Nanobody variants against a phage antitermination protein from Proteus

The target is a Proteus phage antitermination protein: MKNISKILEEWGAWVANDPIIFCLLNKKKTIPEKIKLRKQCTHHKANIINDLMKMLMIYNKEDYQLLINYYVFGKTFIELAKYEKCSDTYIGKKLKKAEGLVEGMLIFYMKIENIKRLK

The starting nanobody, numbered sequentially rather than by an antibody scheme: DVQLVESGGGLVQAGGSLRLSCAASGFTFEDYTMYWGRQAPGKGREWVSGIDLFETNTAYASSVKGRFTISRDNAKNTLYLQMNNLKPEDTALYYCAKGATGHLFRLTVDNFDYWGQGTQVTVSS

Modelled complex:
């Protein structure tokens, strides 16, 4: 019923098409047209995922960078393996782990009462 | 105006299956947690199932877990309830409900913001 990879694909497309968010990530990298043309999530959903990604950046920068490189910048497993000096298979395992972290954070986040209402 | 229109109810023999649909309009459906509730004759409303806007959380009342499956199609603004292995105790008016906040997920009817008129499910023994 849920697919964290699809959620992150739609989020990545939203980030890729937001000039303010893109400027905050890394101006030196280009984003493939295939990423920009994916279905974007809503602004509301993007704000939720952005909050999780900010937390991830602070507490697990490696997984944050992996997800950004894959879902926003469209890097292939081969390209990511070069950056990490590891095998394609290991990149696949790292990606699944990083996705699992975000999925767990999202599940927990969605069960917490609205933080703005709680003050 | 928020509108929730349920369909797919009917008369079915025990052990049978039904698929309920709920057509939503008047709000951004994909941004809300959605629920199914039911009301048996002479009883209060019972929380049945819920699904969040990311489909990362699904939950079921213990009486229906393993037999019912909630799903949503955000492109069609439609909520579904697949009901299998139906029992006479499942006889009720079934209604879908919109949650009060876009990401709050609760296991009670007290988070229902708006709900439809319902569709009748009758399970004969």

Nothing here has been measured in a lab, and the structures and effects on binding are all predictions.

The first mutant carries L53W in the binder's CDR2, and it is a far poorer predicted binder than the starting design. L53 lies against the target's K45 and M110, and its backbone forms a hydrogen bond to K45. With tryptophan there, the nanobody cannot be placed reliably on the target, so there are no new contacts to compare. A reasonable inference is that the broad, rigid indole does not fit the space leucine occupies. The starting design remains the parent sequence, the best so far and the one on which the next mutant is built.

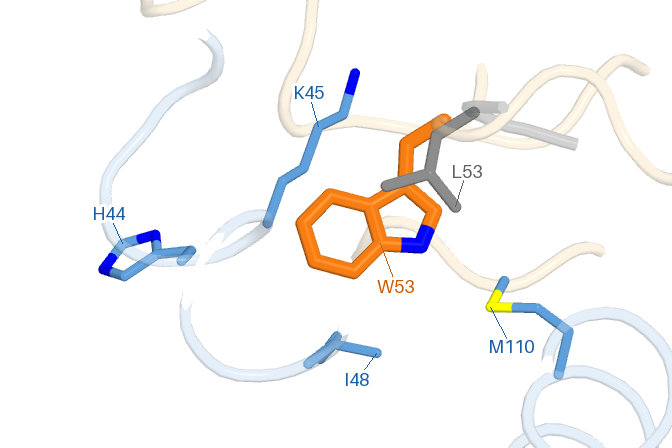
L53W beside target residues H44, K45, I48 and M110, with the old side chain in gray, the new one in orange and the target's residues in blue. These views use one predicted model apiece and draw its polar contacts as dashes; some don't hold up in repeat predictions, and the text doesn't count them.

Next, I51F and L53F go into CDR2 together, and the mutant ranks worse. The binder's I51 has no consistent contact with the target, while L53 sits against target K45 and M110. The double mutant has no dependable bound structure. A ring at 53 could crowd the interface, and one at 51 could disturb the loop from behind, but this pair cannot separate the two effects. Neither change is kept.

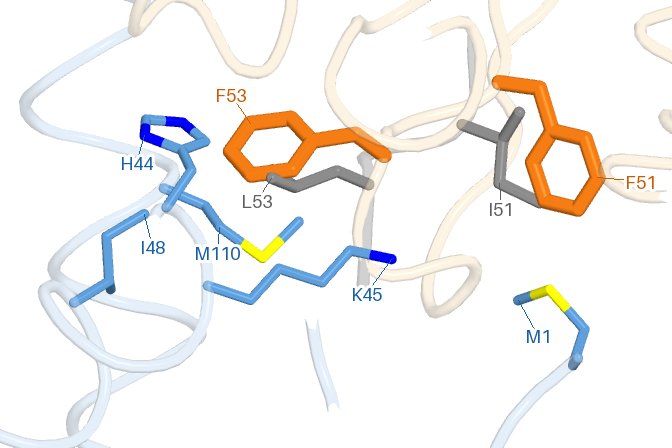
L53F and I51F, shown with target residues M1, H44, K45, I48 and M110.

With E30R in CDR1, computed binding goes down sharply. In the parent sequence, E30 rests against the target's T42 and makes a salt bridge with its K45. The mutant's binding geometry is uncertain, but the likely problem is electrostatic: arginine gives up an attraction to the lysine and brings a like charge near it. Glutamate stays.

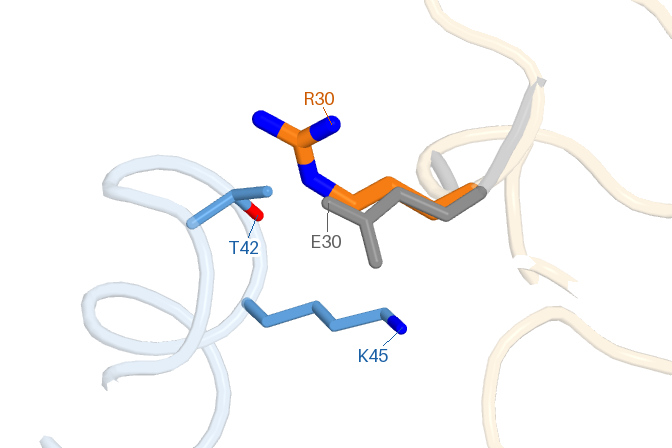
E30R overlaid on the parent's pose, with target residues T42 and K45.

L53F on its own is predicted to diminish binding. No trustworthy pose emerges to show what becomes of leucine's contacts with target K45 and M110. Still, this mutant shows that the ring at 53 is enough to lower the ranking without I51F. The penalty is smaller than for tryptophan, which would fit a site that has more trouble the larger the ring. The parent sequence is unchanged.

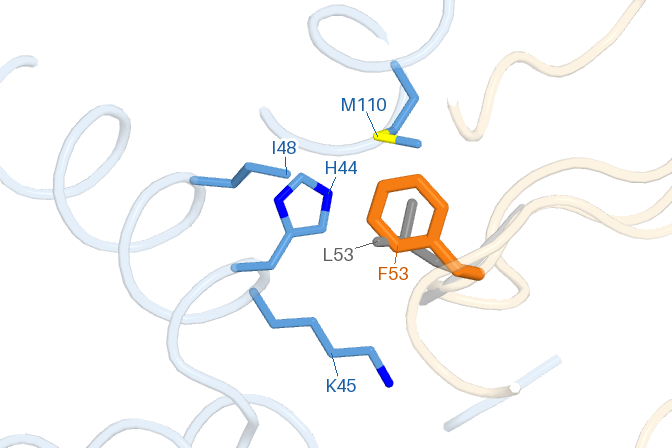
L53F among target residues H44, K45, I48 and M110.

In CDR3, F105T gives a better predicted binder. For all its hydrophobic surface, F105 makes no lasting contact with the target. T105 settles against target E113, and its backbone forms a hydrogen bond to target N114. A small polar side chain probably suits this polar loop of the target and lets the CDR3 main chain come closer. F105T joins the parent sequence.

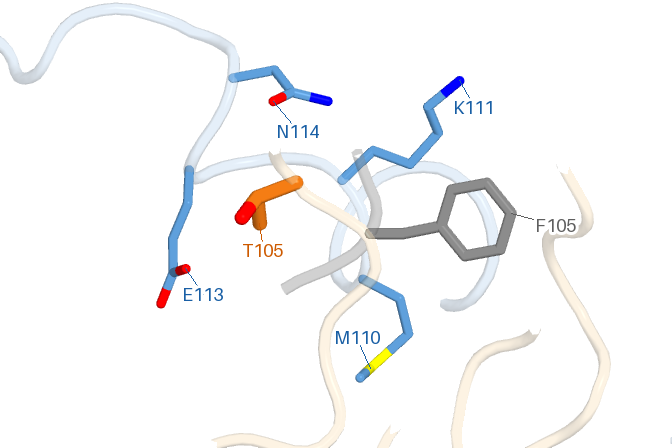
F105T with target residues M110, K111, E113 and N114.

On that background, E55W in CDR2 is predicted to be very damaging. The binder's E55 lies against K2, near the target's N terminus, and the tryptophan mutant finds no convincing way to sit on the target. Although the parent shows no salt bridge here, an acidic side chain is a natural neighbor for lysine. Lost charge, added bulk or both could be responsible, and the change is dropped.

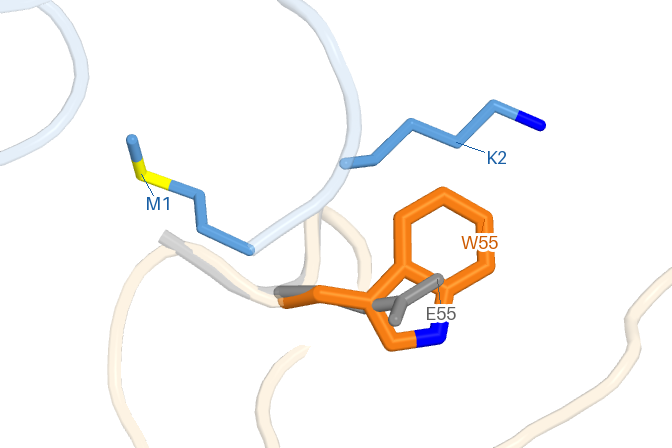
E55W next to target residues M1 and K2.

The CDR1 mutant D31Y ranks far worse. D31 forms a hydrogen bond with the target's T42 and nestles against both T42 and H44, where a loop leads into a helix. The tyrosine version is modelled too uncertainly for its contacts to be read. Tyrosine can make hydrogen bonds too, but its hydroxyl is much farther from the backbone and is unlikely to stand in for a short carboxylate. D31 is retained.

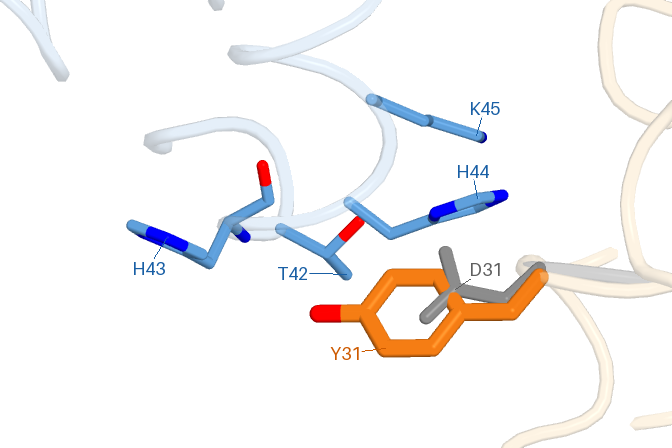
D31Y superimposed on the parent's pose, with target residues T42, H43, H44 and K45.

Combining E30D with E55F sends computed binding steeply down. In the parent, E30 touches target T42 and forms its salt bridge with K45, while E55 meets target K2. The mutant has no reliable placement. Aspartate keeps the charge but is a carbon shorter, and phenylalanine puts another uncharged ring where tryptophan fared badly. Either may matter, so this does not establish that E30D alone is harmful. Both changes are discarded.

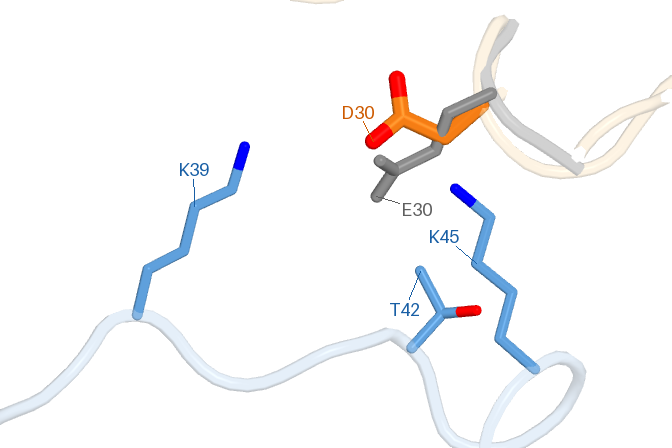
E30D with target residues K39, T42 and K45.

L53M in CDR2 and R106K in CDR3 are together predicted to boost binding. In the current parent, L53 contacts target K45, I48 and M110, and M53 keeps these while also reaching H44. Methionine is unbranched and flexible, so it may follow a surface that rigid rings cannot. Position 106 is peripheral either way, with arginine grazing target N114 and lysine grazing E113. Elsewhere, the binder's H103 gains a hydrogen bond to the backbone of target I112. The methionine offers the more obvious explanation, but neither change is tested alone, so the credit belongs to the pair. Both enter the parent sequence.

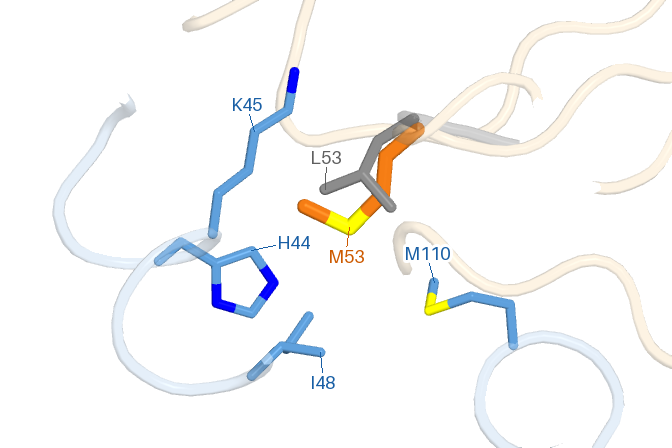
L53M with target residues H44, K45, I48 and M110.

L104Y, in CDR3, makes a much poorer predicted binder. L104 shares a main-chain hydrogen bond with target M110, whereas Y104 only brushes that residue. Its neighbors suffer too: H103 loses its hydrogen bonds to the backbone of target Y109 and I112, and T105 comes away from target K111. A new main-chain bond between the binder's E55 and target K2 does not make up for this. The larger side chain appears to shift the loop, a reminder that even a backbone contact can depend on which residue is there. Leucine stays.

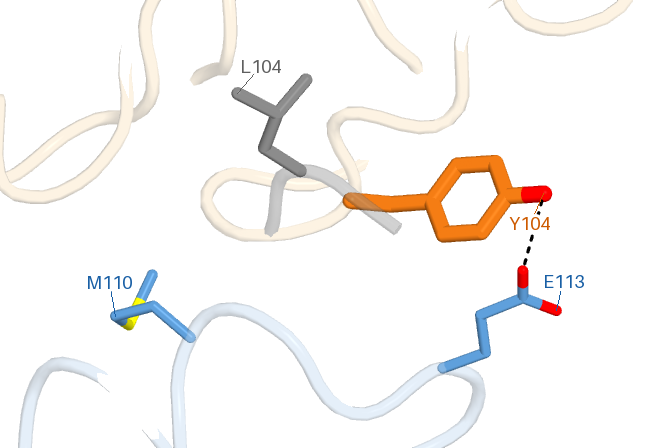
L104Y near target residues M110 and E113.

The adjacent CDR3 changes G102N and H103F, made together, rank far worse. G102 has only a glancing contact with target M110, but H103 lies against target Y109 and M110 and hydrogen bonds to the backbone of Y109 and I112. The mutant yields no credible complex. Phenylalanine's side chain cannot make those bonds, and replacing glycine may restrict the shape of the loop, though the share of each is unknown. The parent sequence stands.

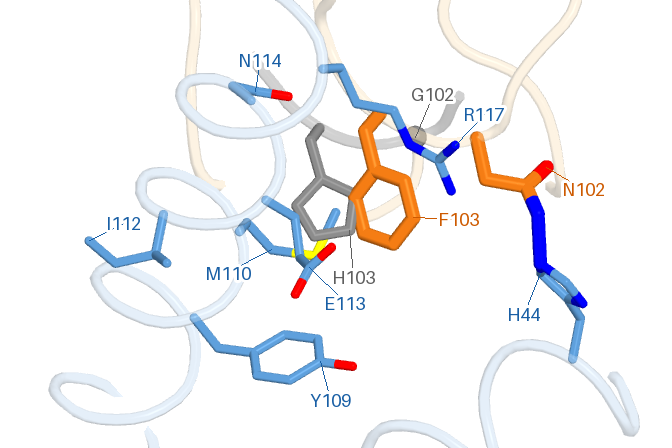
H103F and G102N with target residues H44, Y109, M110, I112, E113, N114 and R117.

D31S with D52N is predicted to diminish binding greatly. The binder's D31 engages target T42 and H44, while D52 in CDR2 just skims target M110. Where the mutant would sit is unclear. Both changes look mild, but each removes a negative charge from a binder facing a lysine-rich surface, which is one possible reason for the drop. Neither is carried forward.

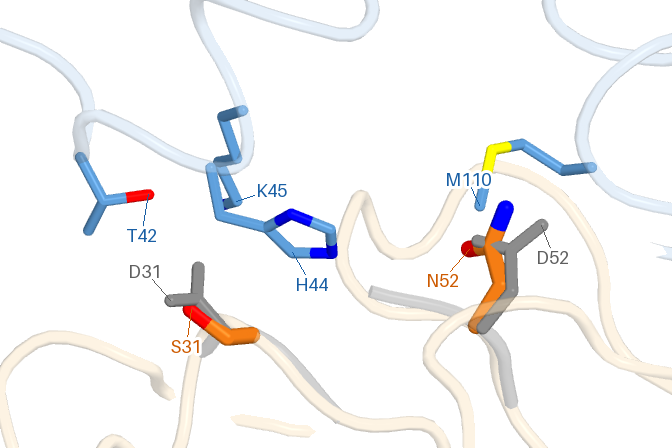
D31S and D52N overlaid on the parent's pose, with target residues T42, H44, K45 and M110.

With D31Q alone, computed binding goes down a long way. Q31 still makes the hydrogen bond to target T42 and still lies against T42 and H44, so the local contacts do not explain the result. The losses are farther off: the binder's M53 leaves target I48, and H103 loses its bond to the backbone of target Y109. Perhaps the longer side chain nudges the whole nanobody out of position, or perhaps the missing charge matters. Aspartate is kept.

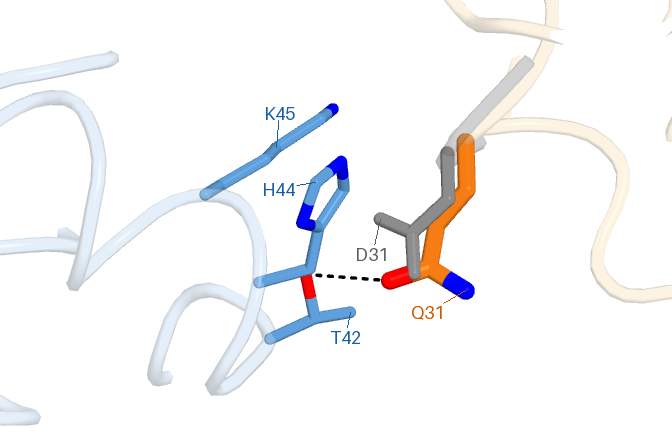
D31Q beside target residues T42, H44 and K45.

The E30P mutant ranks worse. Glutamate's salt bridge to target K45 and its packing against T42 and K45 give way to a faint contact between proline and K45. The penalty is milder than that of E30R on the earlier parent, consistent with removing a favorable charge costing less than reversing it. Proline's constraint on the backbone may also contribute. E30 remains.

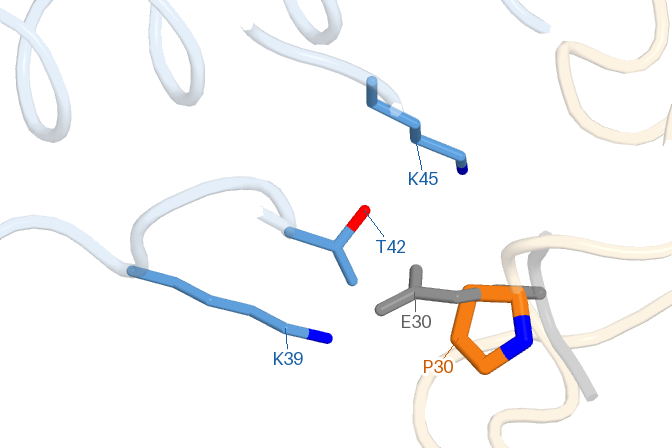
E30P with target residues K39, T42 and K45.

H103F by itself is predicted to be severely damaging. F103 does find a place against target M110, E113 and R117, but histidine's hydrogen bonds to the backbone of Y109 and I112 are gone. The rest of the interface rearranges as well. The binder's M53 loses target I48, N57 loses its bond to the backbone of target I107, and L104 trades its main-chain bond with target M110 for one to N114. A new contact between the binder's T56 and target M110 is not enough to compensate. Histidine's ring nitrogens seem to hold the binder in register, and the large drop needs no help from G102N. The change is not kept.

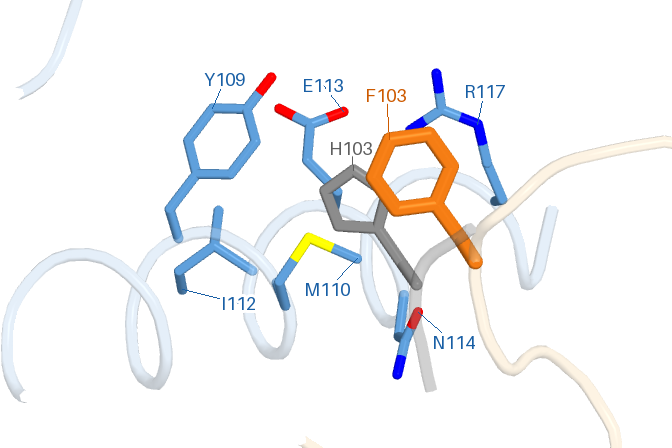
H103F among target residues Y109, M110, I112, E113, N114 and R117.

With T56I in CDR2, computed binding goes up. T56 lies against the target's L106 and I107, and I56 keeps both while adding M110. These residues form a hydrophobic face on a target helix. Isoleucine is beta-branched like threonine but has an ethyl group in place of the hydroxyl, so it probably covers more of that face with little disturbance to the loop. T56I becomes part of the parent sequence.

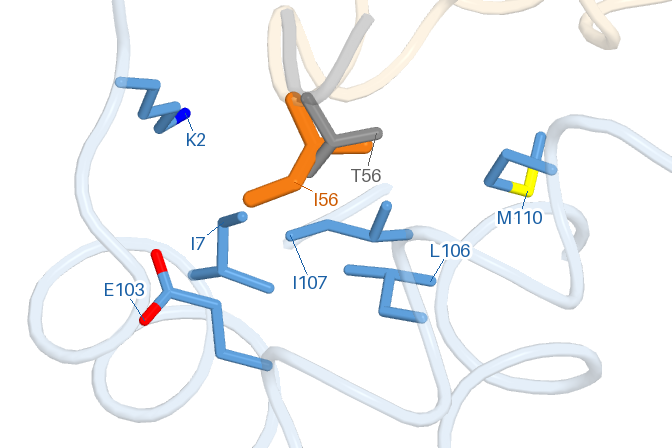
T56I with target residues K2, I7, E103, L106, I107 and M110.

The mutant with D31R and D52I is a far poorer predicted binder. In the parent, D31 hydrogen bonds to target T42 and rests against H44, and D52 is only lightly in touch with target M110. No bound arrangement of the mutant can be trusted. A long, positive side chain near target K45 is a plausible cause, in line with the other replacements of D31, but D52I is not tested separately. Both changes are left out.

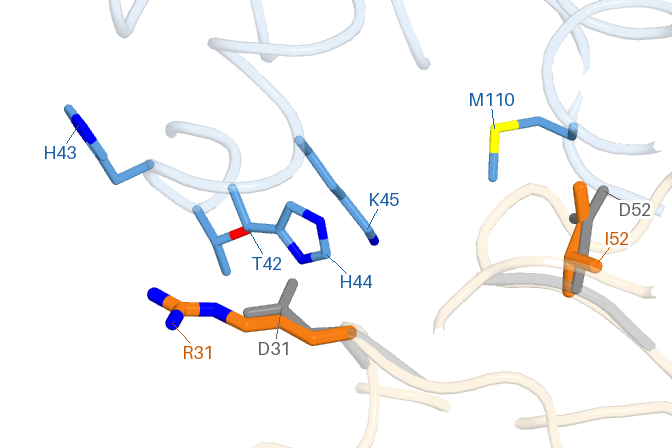
D31R and D52I superimposed on the parent's pose, with target residues T42, H43, H44, K45 and M110.

The best design overall carries L53M, T56I, F105T and R106K. It ranks far better than the starting nanobody, and its interface is predicted with confidence.

Its sequence is: DVQLVESGGGLVQAGGSLRLSCAASGFTFEDYTMYWGRQAPGKGREWVSGIDMFEINTAYASSVKGRFTISRDNAKNTLYLQMNNLKPEDTALYYCAKGATGHLTKLTVDNFDYWGQGTQVTVSS

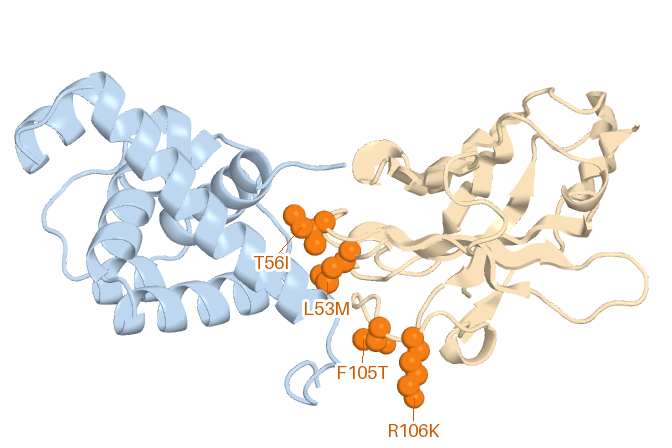
The whole final complex, with the target in pale blue, the binder in pale orange and the side chains that differ from the start as orange spheres.

Against this target, the predictions favor a hydrophobic center in CDR2 with well-placed polar contacts on either side. The binder's F54, never varied here, sits among target I7, K45, I48, I49, L106 and M110. Beside it, position 53 does best with a nonaromatic hydrophobic side chain, methionine in the best design, and position 56 with isoleucine against target L106, I107 and M110. The binder's N57 adds a hydrogen bond to the target backbone. Acidic residues are favored around this center: glutamate at 30 for the salt bridge to target K45, the short aspartate at 31 for target T42 and H44, and glutamate at 55 beside target K2.

In CDR3, the predictions favor residues that let the loop follow the target from Y109 to N114: histidine at 103 for its bonds to the target backbone, leucine at 104 with its main-chain bond to target M110, and the small, polar threonine at 105. They argue against removing or reversing the CDR1 charges, and against putting large aromatic side chains at binder positions 31, 53, 55 or 104, or phenylalanine at 103.